# Single-residue changes in a nanobody against an eCIS core domain-containing protein

The target is an eCIS core domain-containing protein from Chitinophagaceae.

Target sequence: MEKIKVRIHEKSLLALLAAKRLKVPAVAMVIGDTIHLHGVSKEIFLADAAWVRHEVCHVRQYRQWGLWAFLYHYFREYLRNGYVNNSFEVAARAAESDPAMLEGVEIH

Starting nanobody, numbered sequentially rather than by an antibody scheme: EVQLVESGGGVVQPGGSLRLSCAASGFTGRLKVMYWYRQAAGIERELIARITDDGRAVYVDSVKGRFTISRDNSENTMYLQMNSLRAEDTGLYYCAALESRYGDWGSIGYWGQGTLVTVSS

All structures and binding outcomes described here are computed, not measured.

Trial 1. L98Q replaces a CDR3 leucine that rests against target Val24. The variant is a better predicted binder and becomes the template, the best design so far, on which further changes are made. Gln98 contacts both Val24 and Pro25 of the target, and binder Arg56 gains contact with target Ala50. The longer side chain may fit this patch better.

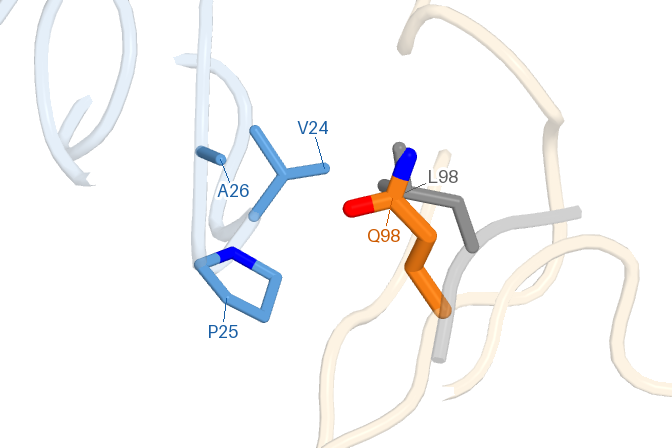
L98Q near target Val24, Pro25 and Ala26, with the old side chain gray, the new one orange and target residues blue. Each close-up shows one of several predicted models, with close polar atoms joined by dashes; a bond that most other predictions lack is treated as absent in the text.

Trial 2. G109W puts tryptophan at a CDR3 glycine whose backbone hydrogen-bonds to that of target Lys23. The design is predicted to bind far more weakly. It cannot be placed reliably on the target, so its contacts are unknown. A bulky ring may prevent the two backbones from meeting.

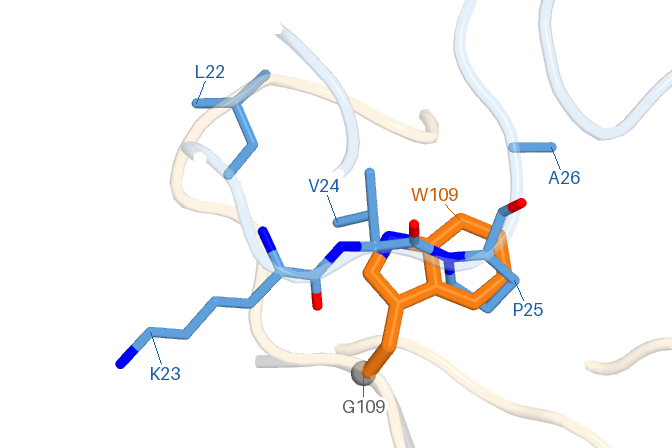
G109W laid onto the template's pose, beside target Leu22 through Ala26.

Trial 3. G109Q places glutamine at the same backbone contact with target Lys23. This too is a much poorer predicted binder, with an uncertain position on the target. Since a flexible polar chain fares like an aromatic one, the site probably depends on glycine's small size or backbone freedom.

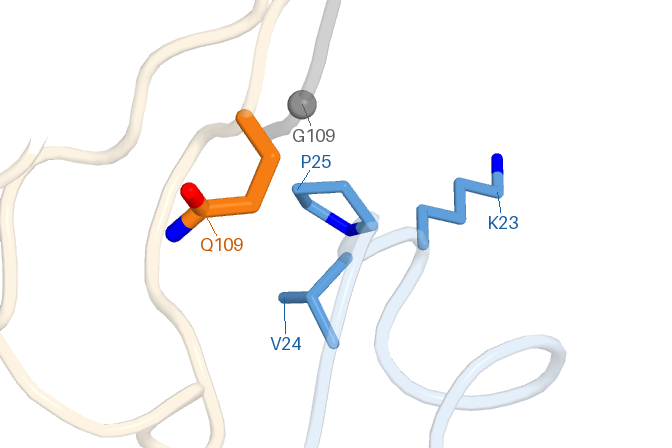
G109Q with target Lys23, Val24 and Pro25.

Trial 4. Y102N shortens a CDR3 residue that lies against target Trp51, His54 and Glu96 and hydrogen-bonds to the glutamate. Predicted binding is essentially unchanged, and the template keeps tyrosine. Asn102 hydrogen-bonds to target Trp51 and His54 and, through its backbone, to Tyr83, while binder Arg56 stops packing against target Asp48. The new polar contacts may compensate for the missing ring.

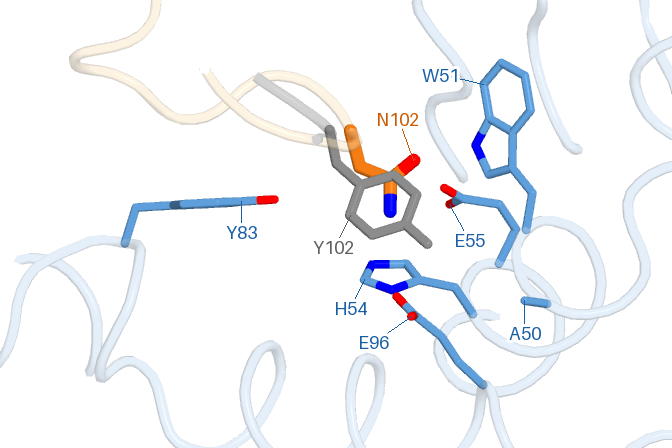
Y102N among target Trp51, His54, Tyr83 and Glu96.

Trial 5. R56F replaces a CDR2 arginine that touches target Ala50 and forms a salt bridge with Asp48. The variant is predicted to bind about as tightly as the template and is not adopted. Phe56 retains only packing against target Asp48. This salt bridge appears dispensable, perhaps because binder Arg50 pairs with the same aspartate.

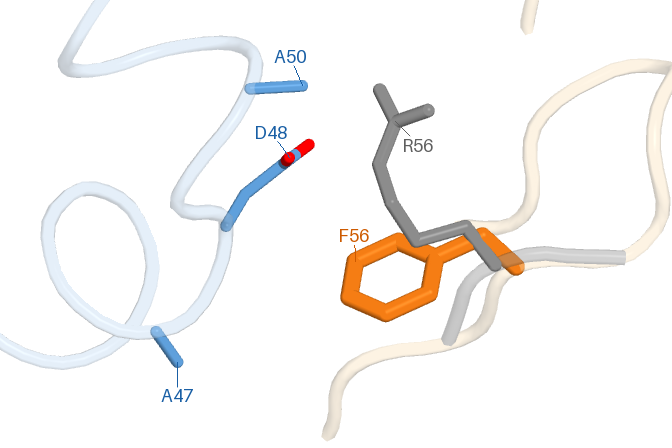
R56F beside target Ala47, Asp48 and Ala50.

Trial 6. G103P introduces proline at a CDR3 glycine that grazes target Val24 and Tyr83. It makes no appreciable difference to predicted binding and is not kept. Pro103 settles against target Val24 and Val27, while binder Arg56 loses target Ala50. The added nonpolar contact may be offset by that loss or by the constrained backbone.

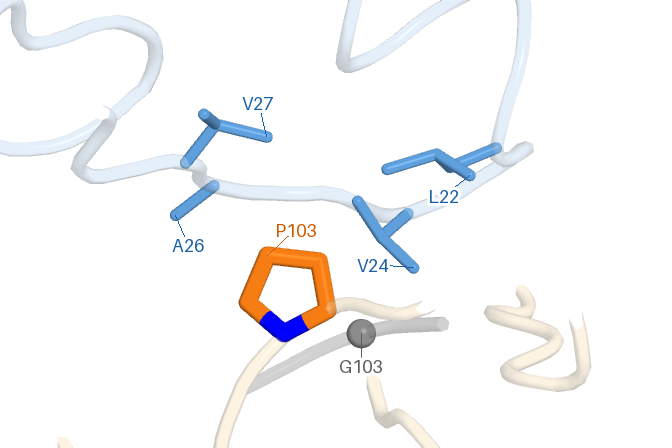
G103P near target Leu22, Val24, Ala26 and Val27.

Trial 7. R50W exchanges the CDR2 arginine that forms a salt bridge with target Asp48 and leans on Trp51. A much poorer predicted binder results. Trp50 contacts target Val40, Ile44, Asp48 and Trp51 and hydrogen-bonds to the aspartate, but the nanobody shifts. Binder Leu47 and Val58 lose contacts, and although Asp104 and Trp105 gain some, Asp104 also approaches the like-charged target Glu89. A large neutral ring apparently cannot replace the charge pair in the original orientation.

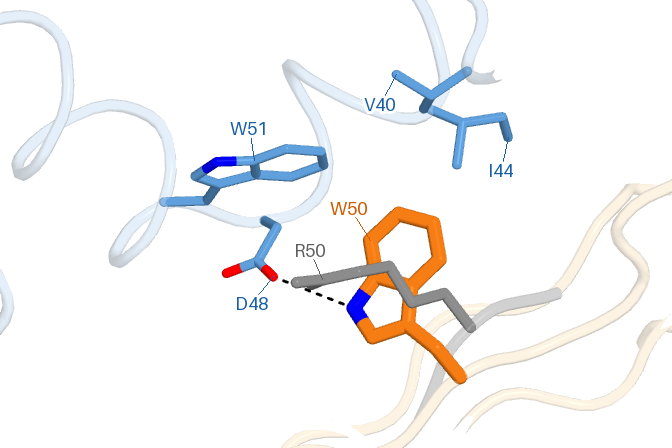
R50W with target Val40, Ile44, Asp48 and Trp51.

Trial 8. G103T substitutes threonine for the glycine that skims target Val24 and Tyr83. The design is predicted to bind more tightly and becomes the template. Thr103 hydrogen-bonds to the backbone of target Ala28, in a strand. Binder Trp105 gains target Phe75, while binder Arg56 loses packing against target Asp48. Threonine's hydroxyl, absent from glycine and proline, may help seat the loop.

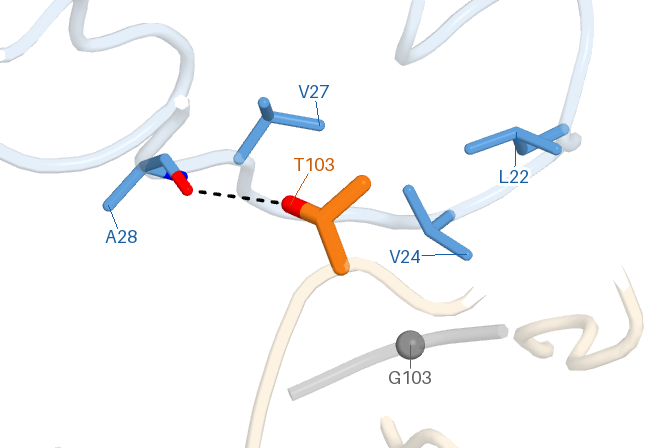
G103T near target Leu22, Val24, Val27 and Ala28.

Trial 9. S107G removes a CDR3 side chain in marginal contact with target Leu22 and Val24. The variant is a poorer predicted binder. Gly107 remains at the edge of both residues, but two hydrogen bonds disappear: binder Tyr102 to target Glu96, and binder Thr103 to target Ala28. Serine may therefore act indirectly, by maintaining the loop's shape.

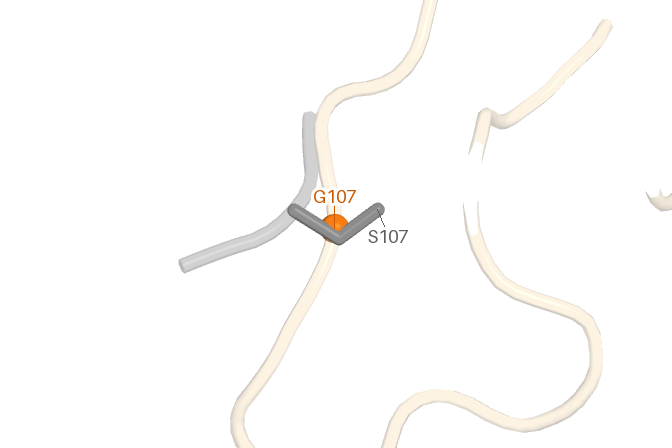
S107G, with no target residue close enough to be drawn.

Trial 10. G106N adds an amide side chain at a CDR3 glycine that brushes target Tyr78. Predicted binding stays level, and the template stands. The Asn106 backbone hydrogen-bonds to that tyrosine, while binder Thr103 loses its bond to target Ala28. The two effects may cancel.

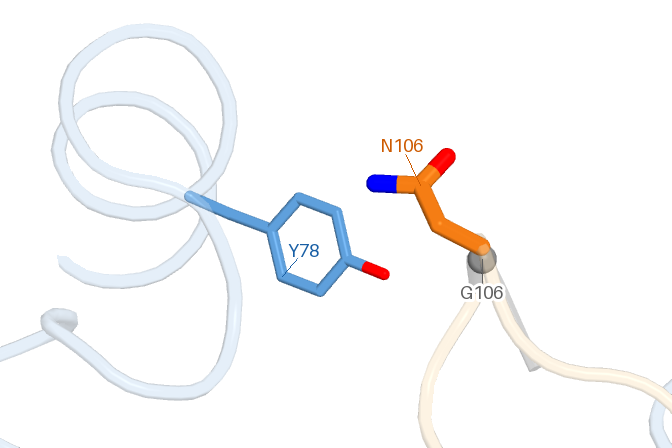
G106N beside target Tyr78.

Trial 11. Y102I replaces the tyrosine that contacts target Trp51 and His54 and hydrogen-bonds to Glu96. This design is predicted to bind far more weakly. Ile102 keeps the first two contacts but loses the glutamate. Binder Trp105 gains target Tyr83, and binder Arg56 loses target Ala50. Given that asparagine is tolerated, hydrogen bonding seems to matter more here than hydrophobic bulk.

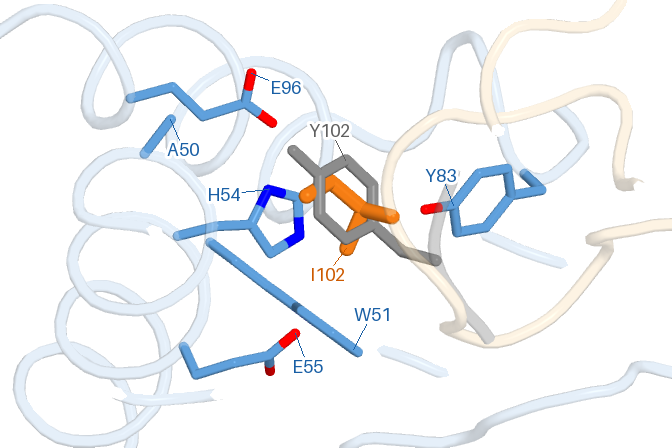
Y102I among target Trp51, His54, Tyr83 and Glu96.

Trial 12. Q98I puts isoleucine in place of the glutamine now resting on target Pro25. The result is a much poorer predicted binder. Ile98 touches target Val24 and Pro25, but binder Tyr35 loses target Ala26, binder Arg56 loses target Ala50, and binder Tyr102 no longer hydrogen-bonds to target Glu96. With glutamine ahead of both leucine and isoleucine, the site may prefer polarity or a chain unbranched near the backbone.

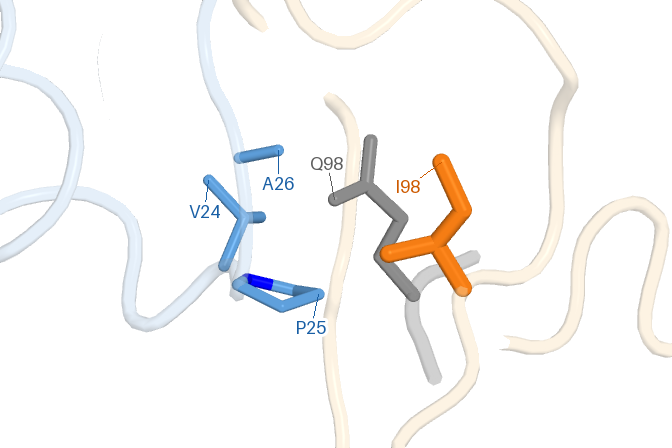
Q98I with target Val24, Pro25 and Ala26.

Trial 13. G106E brings a negative charge to the glycine lying just within reach of target Tyr78. The variant is neither a better nor a poorer predicted binder, and glycine stays. Glu106 makes the same faint contact. This position probably tolerates both glutamate and asparagine because its side chain has little to do with the target.

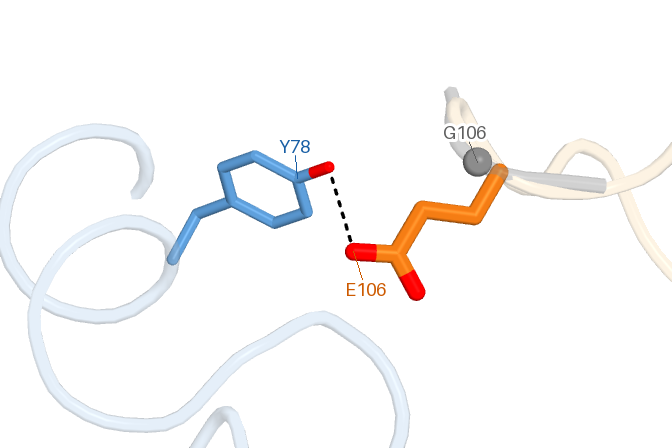
G106E beside target Tyr78.

Trial 14. D104Y replaces a CDR3 aspartate that sits against target Tyr83. Predicted to bind more tightly, this design becomes the template. Tyr104 contacts both Tyr78 and Tyr83 of the target. Binder Thr103 gains target Val27, while binder Gln98 loses target Pro25. An aromatic ring likely suits the two tyrosines better than a short carboxylate, which is costly to remove from water.

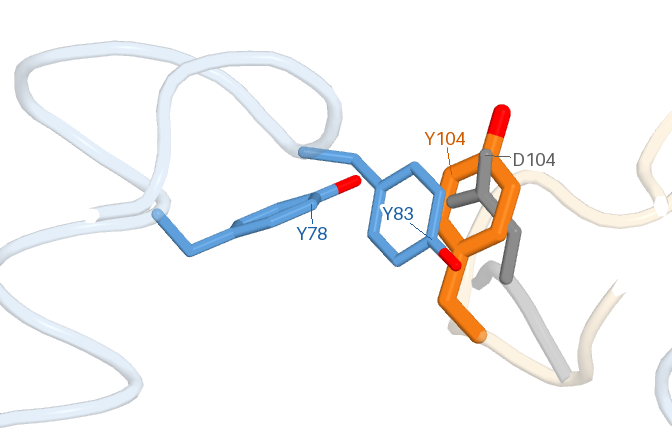
D104Y with target Tyr78 and Tyr83.

Trial 15. Y110D substitutes aspartate for a CDR3 tyrosine in light contact with target Lys23 and Pro25. The variant is predicted to bind much more weakly. Asp110 makes no persistent target contact, and the backbone bond between binder Gly109 and target Lys23 is lost. Binder Arg56 and Val58 also lose target Ala50 and Asp48, respectively. The tyrosine may hold the neighboring backbone in position.

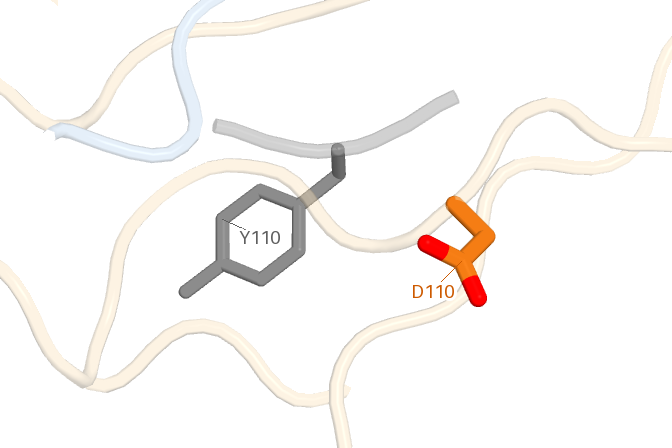
Y110D, with the old binder laid onto the new pose and no target residue near enough to be drawn.

Trial 16. S107T adds a methyl group to the serine bordering target Leu22 and Val24. This yields a poorer predicted binder. Thr107 packs against target Val24, and binder Gln98 regains target Pro25, so the contacts do not explain the decline. Branching near the backbone may strain the loop.

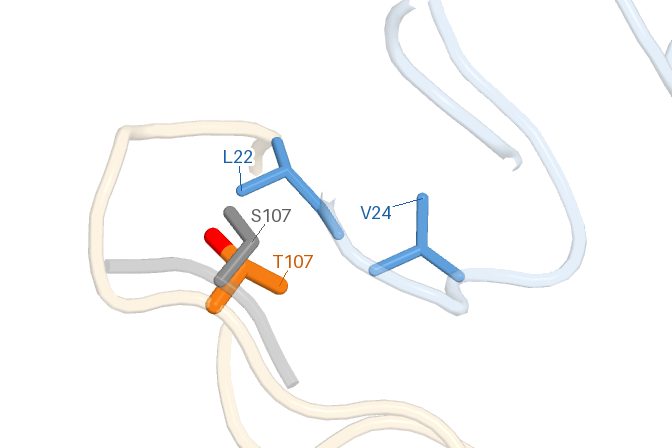
S107T near target Leu22 and Val24.

Trial 17. V58E replaces a CDR2 valine that lies against target Ile44, Ala47 and Asp48. The design is a far poorer predicted binder. Glu58 loses the isoleucine and places its charge near the aspartate, making repulsion and lost hydrophobic contact the likely causes. Binder Gln98 and Thr103 gain contacts, but binder Arg56 loses target Ala50 and binder Arg101 loses its salt bridge to target Glu96.

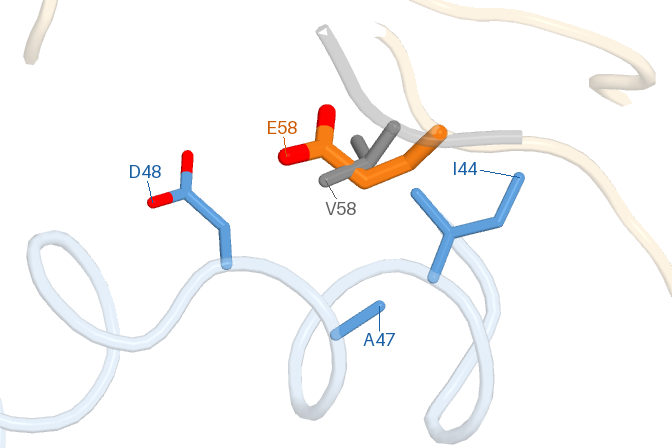
V58E beside target Ile44, Ala47 and Asp48.

Trial 18. S107G again removes the serine that grazes target Leu22 and Val24, now in the template carrying Tyr104. Here the variant is predicted to bind far more weakly. Gly107 keeps those slight contacts and binder Gln98 regains target Pro25, but binder Arg101 and Thr103 lose target Glu96 and Val27, respectively. As in trial 9, added flexibility seems to disturb other parts of CDR3.

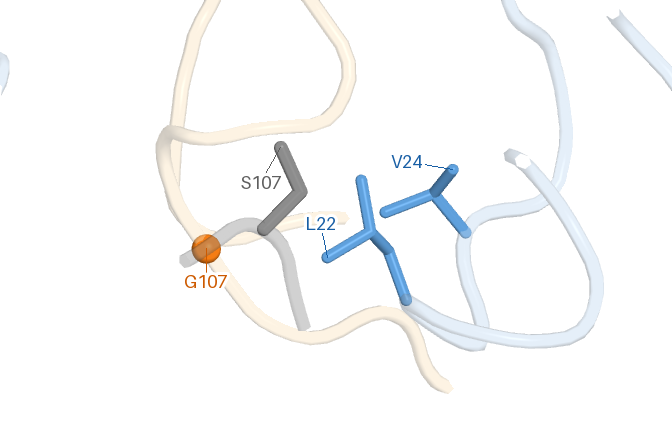
S107G near target Leu22 and Val24.

The best design overall is L98Q+G103T+D104Y, a far better predicted binder than the starting nanobody, with a confidently modelled interface.

Final sequence: EVQLVESGGGVVQPGGSLRLSCAASGFTGRLKVMYWYRQAAGIERELIARITDDGRAVYVDSVKGRFTISRDNSENTMYLQMNSLRAEDTGLYYCAAQESRYTYWGSIGYWGQGTLVTVSS

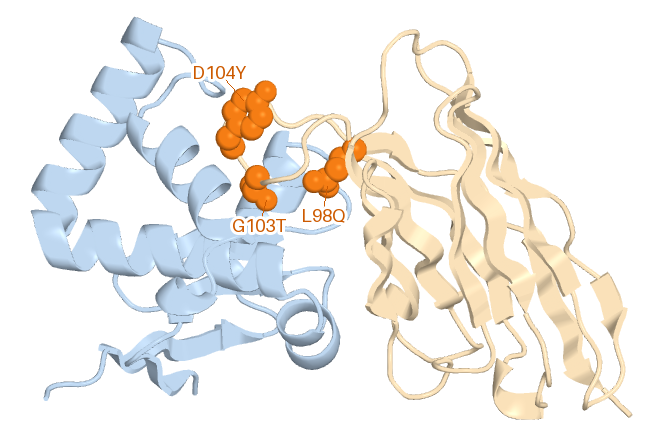
The final complex, with the target pale blue, the binder pale orange and the side chains of L98Q+G103T+D104Y as orange spheres.

Against this target, the predictions favor a CDR3 that combines aromatic packing with hydrogen bonding. Binder Tyr104 and Trp105 cover target Phe75, Tyr78 and Tyr83. Binder position 102 suits a hydrogen-bonding side chain, tyrosine or asparagine, beside target Trp51 and His54, while binder Arg101 pairs with target Glu96. Threonine is preferred at binder position 103, against target Val27, and glutamine at 98, although neither keeps the contacts it first makes.

Outside CDR3, the predictions favor a positive Arg50 facing target Asp48 and a nonpolar Val58 against target Ile44 and Ala47. The framework supplies further contacts that no trial tests, including binder Tyr37 and Trp111 on target Pro25, binder Leu47 and Val60 on target Ile44, and a salt bridge from binder Glu44 to target Lys11.

Binder positions 56 and 106 tolerate the changes tried, whereas Ser107, Gly109 and Tyr110 are best retained despite their little side-chain contact with the target. The predictions also disfavor tryptophan at 50, a negative charge at 58, and isoleucine at 98 or 102.